Substitutions in a nanobody against a Flavivirga OmpH family protein

The target is an OmpH family outer membrane protein from Flavivirga: MNLQKTILSLLFFIIASSVTFAQQDVDSQINDLIKKDNVMLTENDKSLKLTEEQTLKLKEAYKKLVLFENDLPRSKKKKKEAYREAMTPILSETMAYKRSLLTSKQLAAYNAYDAR

The starting nanobody, numbered sequentially like the target: QVQLVESGGGSVQAGGSLRLSCAASGRLFSGVTYAWFRQAPGKERENVAVIFPILRSTYYAESVKGRFTISRDNAKNTVYLQMNSLKPEDTAVYYCAAFRDAAGGRSVGGVYSYWGQGTQVTVSS

The two are predicted to dock like this:
Amino acid sequence: MNLQKTILSLLFFIIASSVTFAQQDVDSQINDLIKKDNVMLTENDKSLKLTEEQTLKLKEAYKKLVLFENDLPRSKKKKKEAYREAMTPILSETMAYKRSLLTSKQLAAYNAYDAR
Amino acid sequence: QVQLVESGGGSVQAGGSLRLSCAASGRLFSGVTYAWFRQAPGKERENVAVIFPILRSTYYAESVKGRFTISRDNAKNTVYLQMNSLKPEDTAVYYCAAFRDAAGGRSVGGVYSYWGQGTQVTVSS
């Protein structure tokens, strides 16, 4: 049952990397997250790429995630424990929503990538 | 103390529609996930639909996509399940649930899980 911790750590890493590099615009951060998802999904089967419909829905969720993180008080962004506590609810929702959009084959590919 | 009370169940012929309501009373934490579950005779309880609080996105089981719609009326503190094009296979007791974590009823052992007593839906041929 460490999959959720691994997924949350990966999302935190992606978001934190974006913040530390010249404060990328919102669209660039969303596109990086989608790109990472497609890397995970297509490692072993290129046909498992997100569909256009899945991409649109997931971009809407990622926009809310990115804007939420941008609006956090600086004091919460600078303390690792405070940041984790503040971000965990929306990260958990985002992961649950993403999983609900995936087909069984896509979900299996995603899970296999995280097990590495 | 939180209470969830379902209503709107009943009997309907195949192809018909029903709207279930789940009135939440008492004090709920901001940001709780609401879900509908159902349990048919001899089957395990299954998730039907979820409405996420922060993202305001929805999830539907494959068997009900395009026929069922979950929604929430914040002013009335009520969650709805609109069920259209009902089939005999939809016959079950329907439960409303509220969960603190984002996984809803997909996680075992949620600390703040609240369940209604259920409402019967019967779809005849």

Every structure and binding outcome here comes from computer prediction, and none has been measured in an experiment.

1. The binder with L55->I, in CDR2, is predicted to outbind the starting design. The original nanobody cannot be placed reliably on the target, whereas I55 now rests against the target's I90, E93 and Y97, with backbone hydrogen bonds to its K64 and E93. Isoleucine branches closer to the backbone than leucine, which may suit this partly hydrophobic surface and steady the loop. This candidate becomes the current lead.

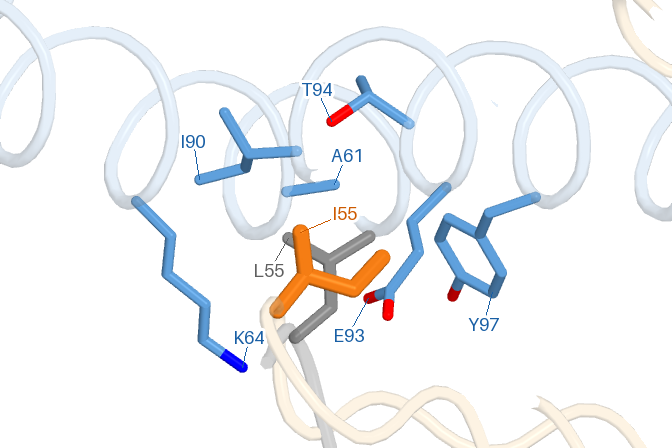
L55->I beside target A61, K64, I90, E93, T94 and Y97, with the old side chain gray, the new one orange and target residues blue. Dashes in these pictures mark polar contacts in a single prediction; the description keeps to bonds found in a majority of the models.

2. With T33->S in CDR1, predicted binding improves. Threonine and serine both just graze the target's E93, so the contacts do not explain the gain. Dropping a methyl group while keeping the hydroxyl may give the nanobody room to settle, and it does sit differently. S33 is carried forward.

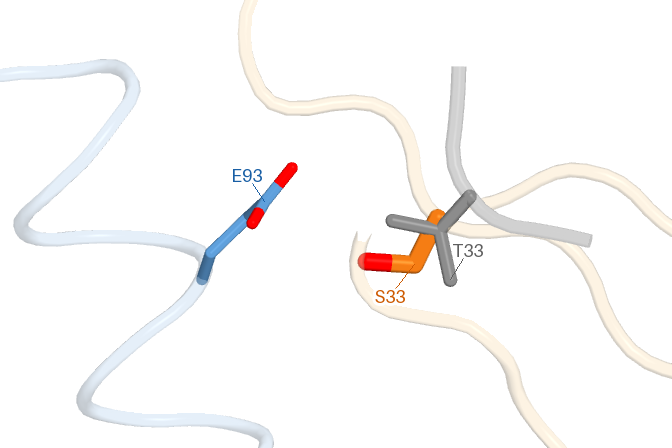
T33->S beside target E93.

3. Modeling suggests that, upon I55->Y + A103->L, the binder loses a great deal of affinity. No reliable binding arrangement remains. Before, I55 was closely fitted against the target's I90, E93 and Y97, while A103 in CDR3 only brushed target M1 and R99. A tyrosine ring may be too large for the isoleucine's space, but leucine could also be responsible. Neither is kept.

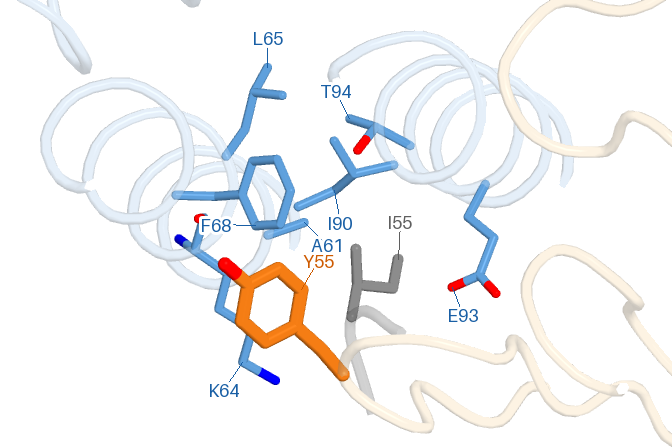
I55->Y, with the variant laid onto the earlier design's pose, beside target A61, K64, L65, F68, I90, E93 and T94.

4. Think of T58->A, in CDR2, as a predicted downgrade to binding. Either residue makes only faint contact with the target's Y97, though the nanobody changes position. Threonine favors extended backbone shapes more than alanine does, so it may be supporting the loop from within. T58 stays.

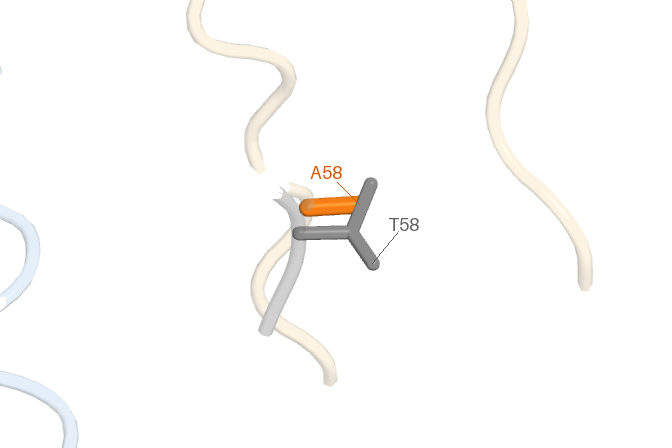
T58->A, with no target residue close enough to be drawn.

5. All told, the V32->P + S57->V variant is expected to bind about as well as the current lead. In CDR1, proline gives up valine's marginal contact with the target's E93. In CDR2, valine leans on the target's Y97 as serine did, finding no new partner despite some repositioning. The substitutions could each be neutral or could cancel out, and both are dropped.

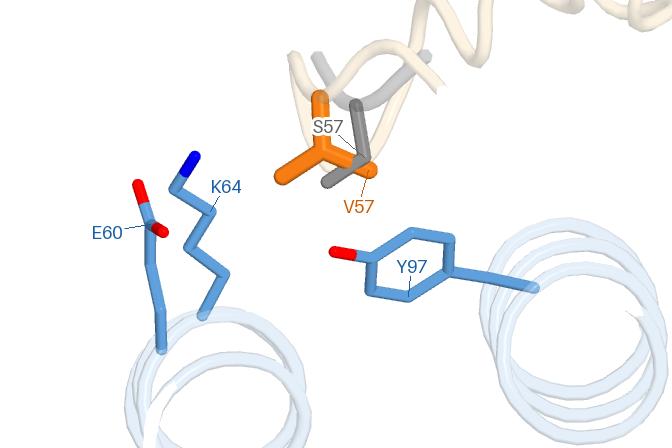
S57->V beside target E60, K64 and Y97.

6. I54->L, in CDR2, leaves the binder's predicted hold on the target about as it was. Leucine covers the same target residues, P89, I90 and E93, and retains the backbone hydrogen bond to E93. The nanobody moves and its R56 meets the target's K64, to no evident benefit. Either hydrophobic isomer seems acceptable here, and the current lead is unchanged.

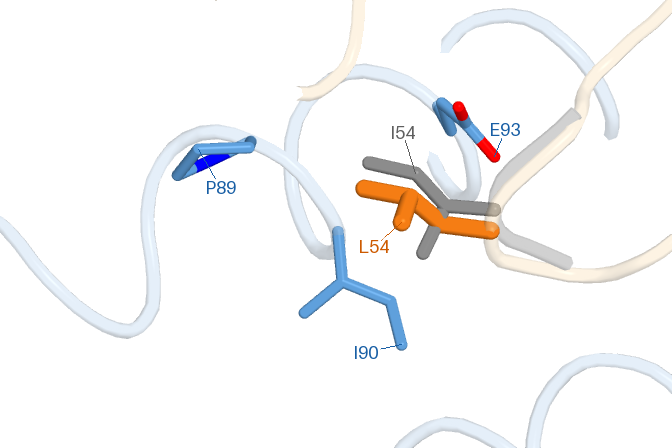
I54->L beside target P89, I90 and E93.

7. The binder with I54->L + S57->L, both in CDR2, is predicted to outbind the current lead. L54 keeps isoleucine's contacts, but L57 reaches beyond serine's partner, the target's Y97, to its E60 and A61. As the binder adjusts, I55 also settles against target K64. Since I54->L alone is neutral, L57 probably supplies the gain, perhaps with help from L54. Leucine seems long enough to span a gap between helical stretches of the target that serine and valine cannot. Both substitutions are adopted.

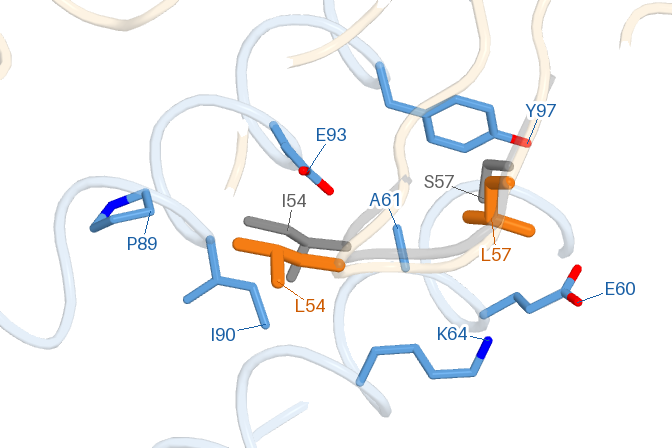
I54->L + S57->L beside target E60, A61, K64, P89, I90, E93 and Y97.

8. As for D101->S in CDR3, predicted binding is essentially unaffected. Aspartate skims the target's T88 and S92, and serine, in a shifted arrangement, skims only S92. The negative charge appears to matter little at this edge of the interface. The current lead keeps D101.

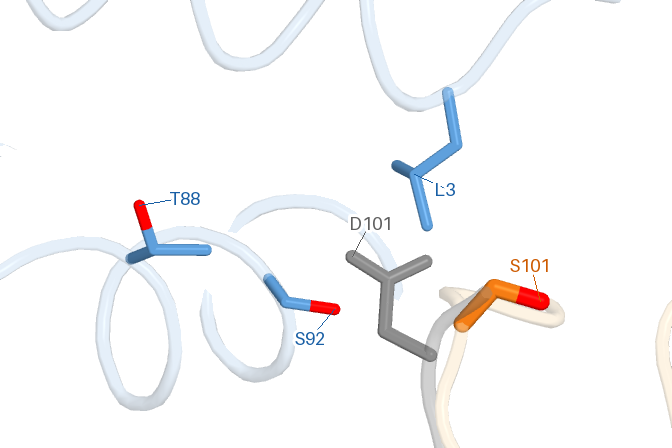
D101->S beside target L3, T88 and S92.

9. Modeling suggests that, upon F99->K in CDR3, the binder loses affinity. Both side chains have only a glancing contact with the target's A96, and the binder's A102 even gains a backbone hydrogen bond to target S92. The contacts therefore do not account for the loss. Phenylalanine may brace CDR3 in a way that flexible, charged lysine cannot. F99 stays.

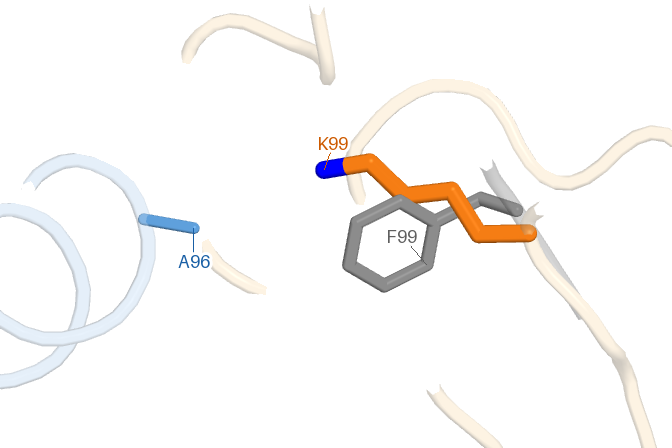
F99->K beside target A96.

10. Think of D101->Y as a neutral substitution for predicted binding. The nanobody repositions, and the ring lies against the target's T88 and S92, which aspartate only skimmed. Covering these small polar residues apparently earns little. Serine is also neutral here, so the position looks tolerant of both size and charge. Tyrosine is not carried forward.

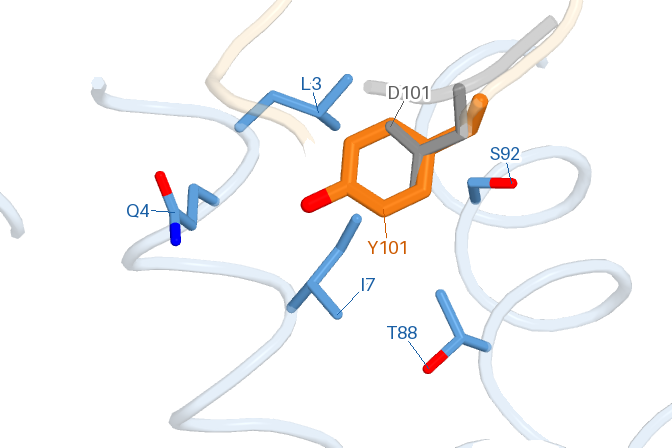
D101->Y, with the old binder laid onto the new pose, beside target L3, Q4, I7, T88 and S92.

11. All told, the G104->T variant is expected to bind much like the current lead. Neither residue makes lasting contact with the target from this part of CDR3. The loop apparently does not need glycine's flexibility here, but threonine adds nothing by itself and is set aside.

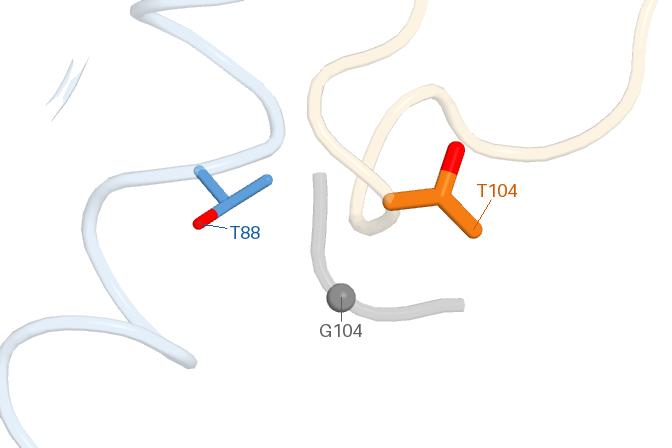
G104->T, with the old binder laid onto the new pose, beside target T88.

12. L54->P leaves the binder's predicted hold far looser, with no dependable placement on the target. Leucine had covered the target's P89, I90 and E93 while hydrogen bonding to E93 through its backbone. Proline has no backbone NH to donate, restricts the loop's shape and has less reach than leucine or isoleucine. Any of these could disrupt this part of CDR2, and L54 stays.

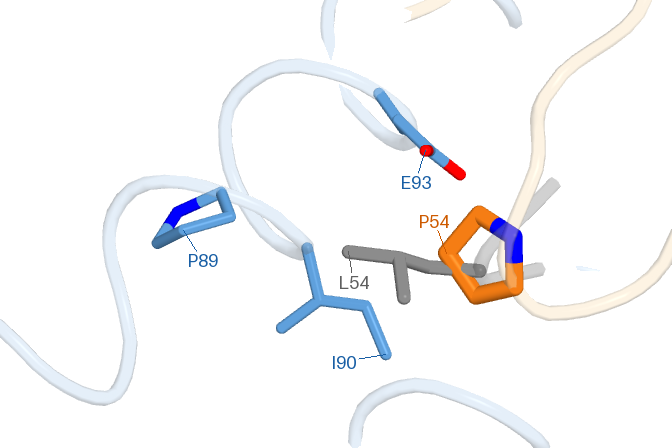
L54->P, with the variant laid onto the earlier design's pose, beside target P89, I90 and E93.

13. The binder with V32->L + P53->A + G104->T is predicted to outbind the current lead. In CDR2, P53 simply rested against the target's E93, whereas A53 forms a backbone hydrogen bond to it. L32, like valine, has no persistent target contact, and T104 now brushes target N2, L3 and R99. The binder also reseats, with S33 hydrogen bonding to E93 and A102 lying against target S92. Freeing a backbone NH near the glutamate is an attractive explanation, especially as G104->T alone is neutral, but no candidate isolates P53->A. All three are carried forward.

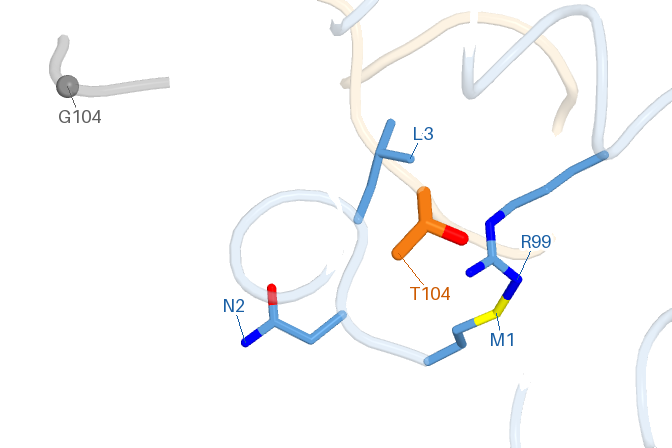
G104->T, with the old binder laid onto the new pose, beside target M1, N2, L3 and R99.

14. With R56->Y in CDR2, predicted binding suffers. Arginine and tyrosine each make only slight contact with the target's K64, so the contacts offer no explanation. The loss of positive charge might matter near the target's acidic residues, although no salt bridge from R56 is seen. Arginine is retained.

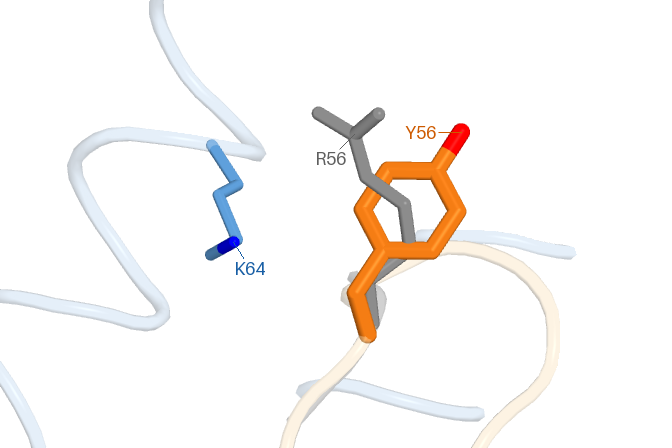
R56->Y beside target K64.

15. Modeling suggests that, upon F52->Y in CDR2, the binder loses affinity. Both rings lie against the target's E93, A96 and Y97, and the binder's A102 gains a backbone hydrogen bond to target S92. The added hydroxyl makes no hydrogen bond with the target, so it may be crowded or shielded from water without compensation. F52 stays.

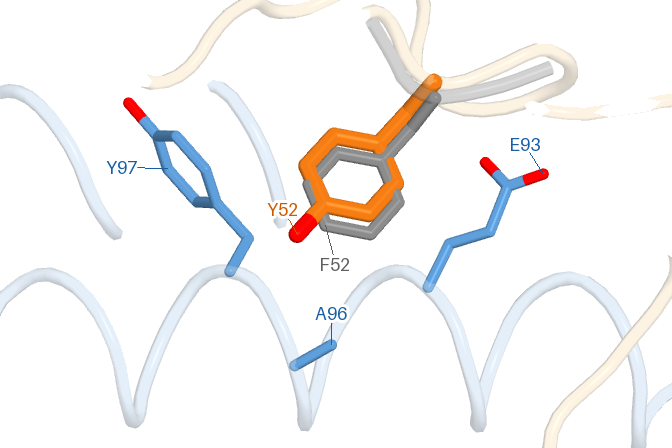
F52->Y beside target E93, A96 and Y97.

16. Think of R106->I, in CDR3, as a predicted downgrade. Arginine has no regular partner on the target, while isoleucine meets target M1 and the binder's D101 gains a hydrogen bond to target S92. These additions do not explain a loss. Arginine may help through the loop's shape or overall charge, and it is kept.

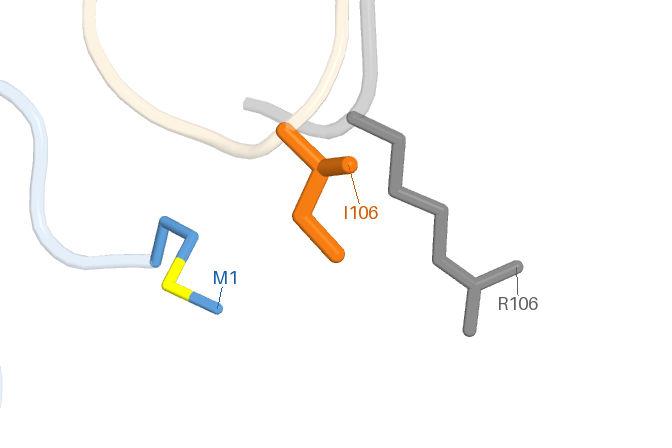
R106->I, with the old binder laid onto the new pose, beside target M1.

17. All told, the R100->G + R106->I + V111->Q variant is expected to bind more weakly. None of these CDR3 residues contacted the target consistently before, and afterward only I106 grazes target A96. Meanwhile, the binder's A102 loses its contact with target S92, which hints at a disturbed loop. R106->I is already unfavorable alone, so the effects of the other two remain unclear. None is adopted.

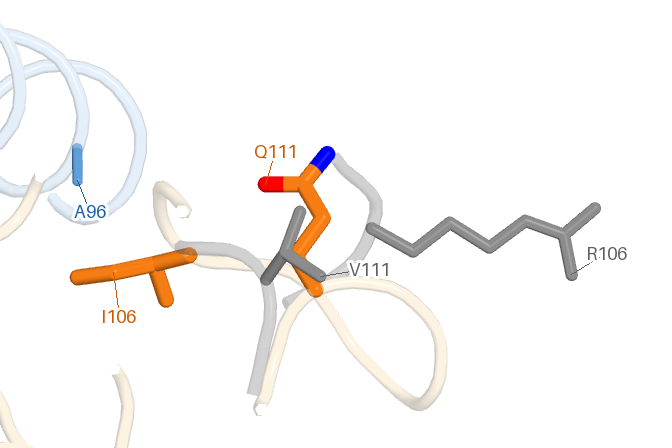
R106->I + V111->Q, with the old binder laid onto the new pose, beside target A96.

18. A53->V + A103->D + T104->P leaves the predicted hold looser than the current lead's. V53 loses alanine's backbone hydrogen bond and only brushes the target's E93. Charged D103 skims target L3 and A96, where alanine sat snugly against hydrophobic L3. P104 makes fuller contact than threonine, lying against target I7, S92 and M95 with a backbone hydrogen bond to target R99. The losses at binder positions 53 and 103 may outweigh that gain, but the effects cannot be separated. The candidate is dropped.

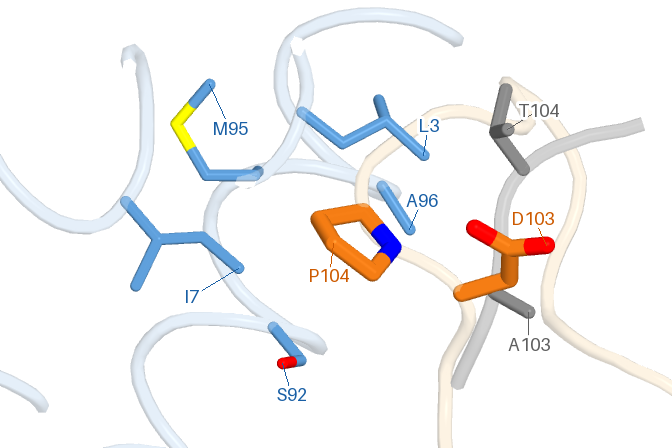
T104->P + A103->D, with the old binder laid onto the new pose, beside target L3, I7, S92, M95 and A96.

The best design overall is candidate 13, which carries V32->L + T33->S + P53->A + I54->L + L55->I + S57->L + G104->T. It has a confidently modeled interface and is predicted to bind far better than the starting nanobody.

Its sequence: QVQLVESGGGSVQAGGSLRLSCAASGRLFSGLSYAWFRQAPGKERENVAVIFALIRLTYYAESVKGRFTISRDNAKNTVYLQMNSLKPEDTAVYYCAAFRDAATGRSVGGVYSYWGQGTQVTVSS

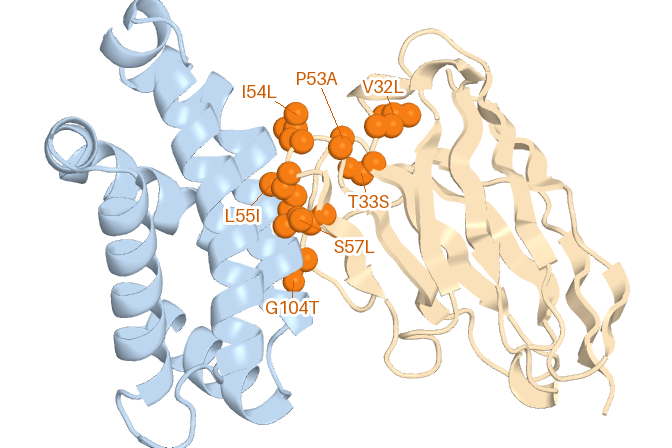
The whole final complex, with the target pale blue, the binder pale orange and side chains that differ from the start as orange spheres.

The predictions favor a binder that surrounds the target's E93 with hydrogen bonds and covers the neighboring helical surface with hydrophobic side chains. CDR2 does most of this. The backbones of A53, L54 and I55 all bond to E93, joined by the small polar S33 from CDR1, and the I55 backbone also bonds to target K64.

For side chains, the models favor phenylalanine at binder position 52 against target A96 and Y97, leucine or isoleucine at 54 against target P89 and I90, and isoleucine at 55 against target K64, I90 and Y97. At 57 they favor leucine, which reaches from target Y97 to E60, A61 and K64. Around the edge, the binder's small A102 and A103 meet target S92 and L3 respectively, and its Y59 and V108 meet target S100. Framework K65 sits near the like-charged target K57, a possible repulsion that no candidate tests.

The predictions argue against proline at binder position 54 and tyrosine at 52. More tentatively, since they appear only in combinations, they disfavor tyrosine at 55, valine at 53, and leucine or aspartate at 103. They also favor keeping the binder's R56, T58, F99 and R106, whose tested replacements weaken modeled binding even though these residues have little or no contact with the target. Extra CDR3 contacts with target M1, T88 or S92 are not enough by themselves to improve predicted binding.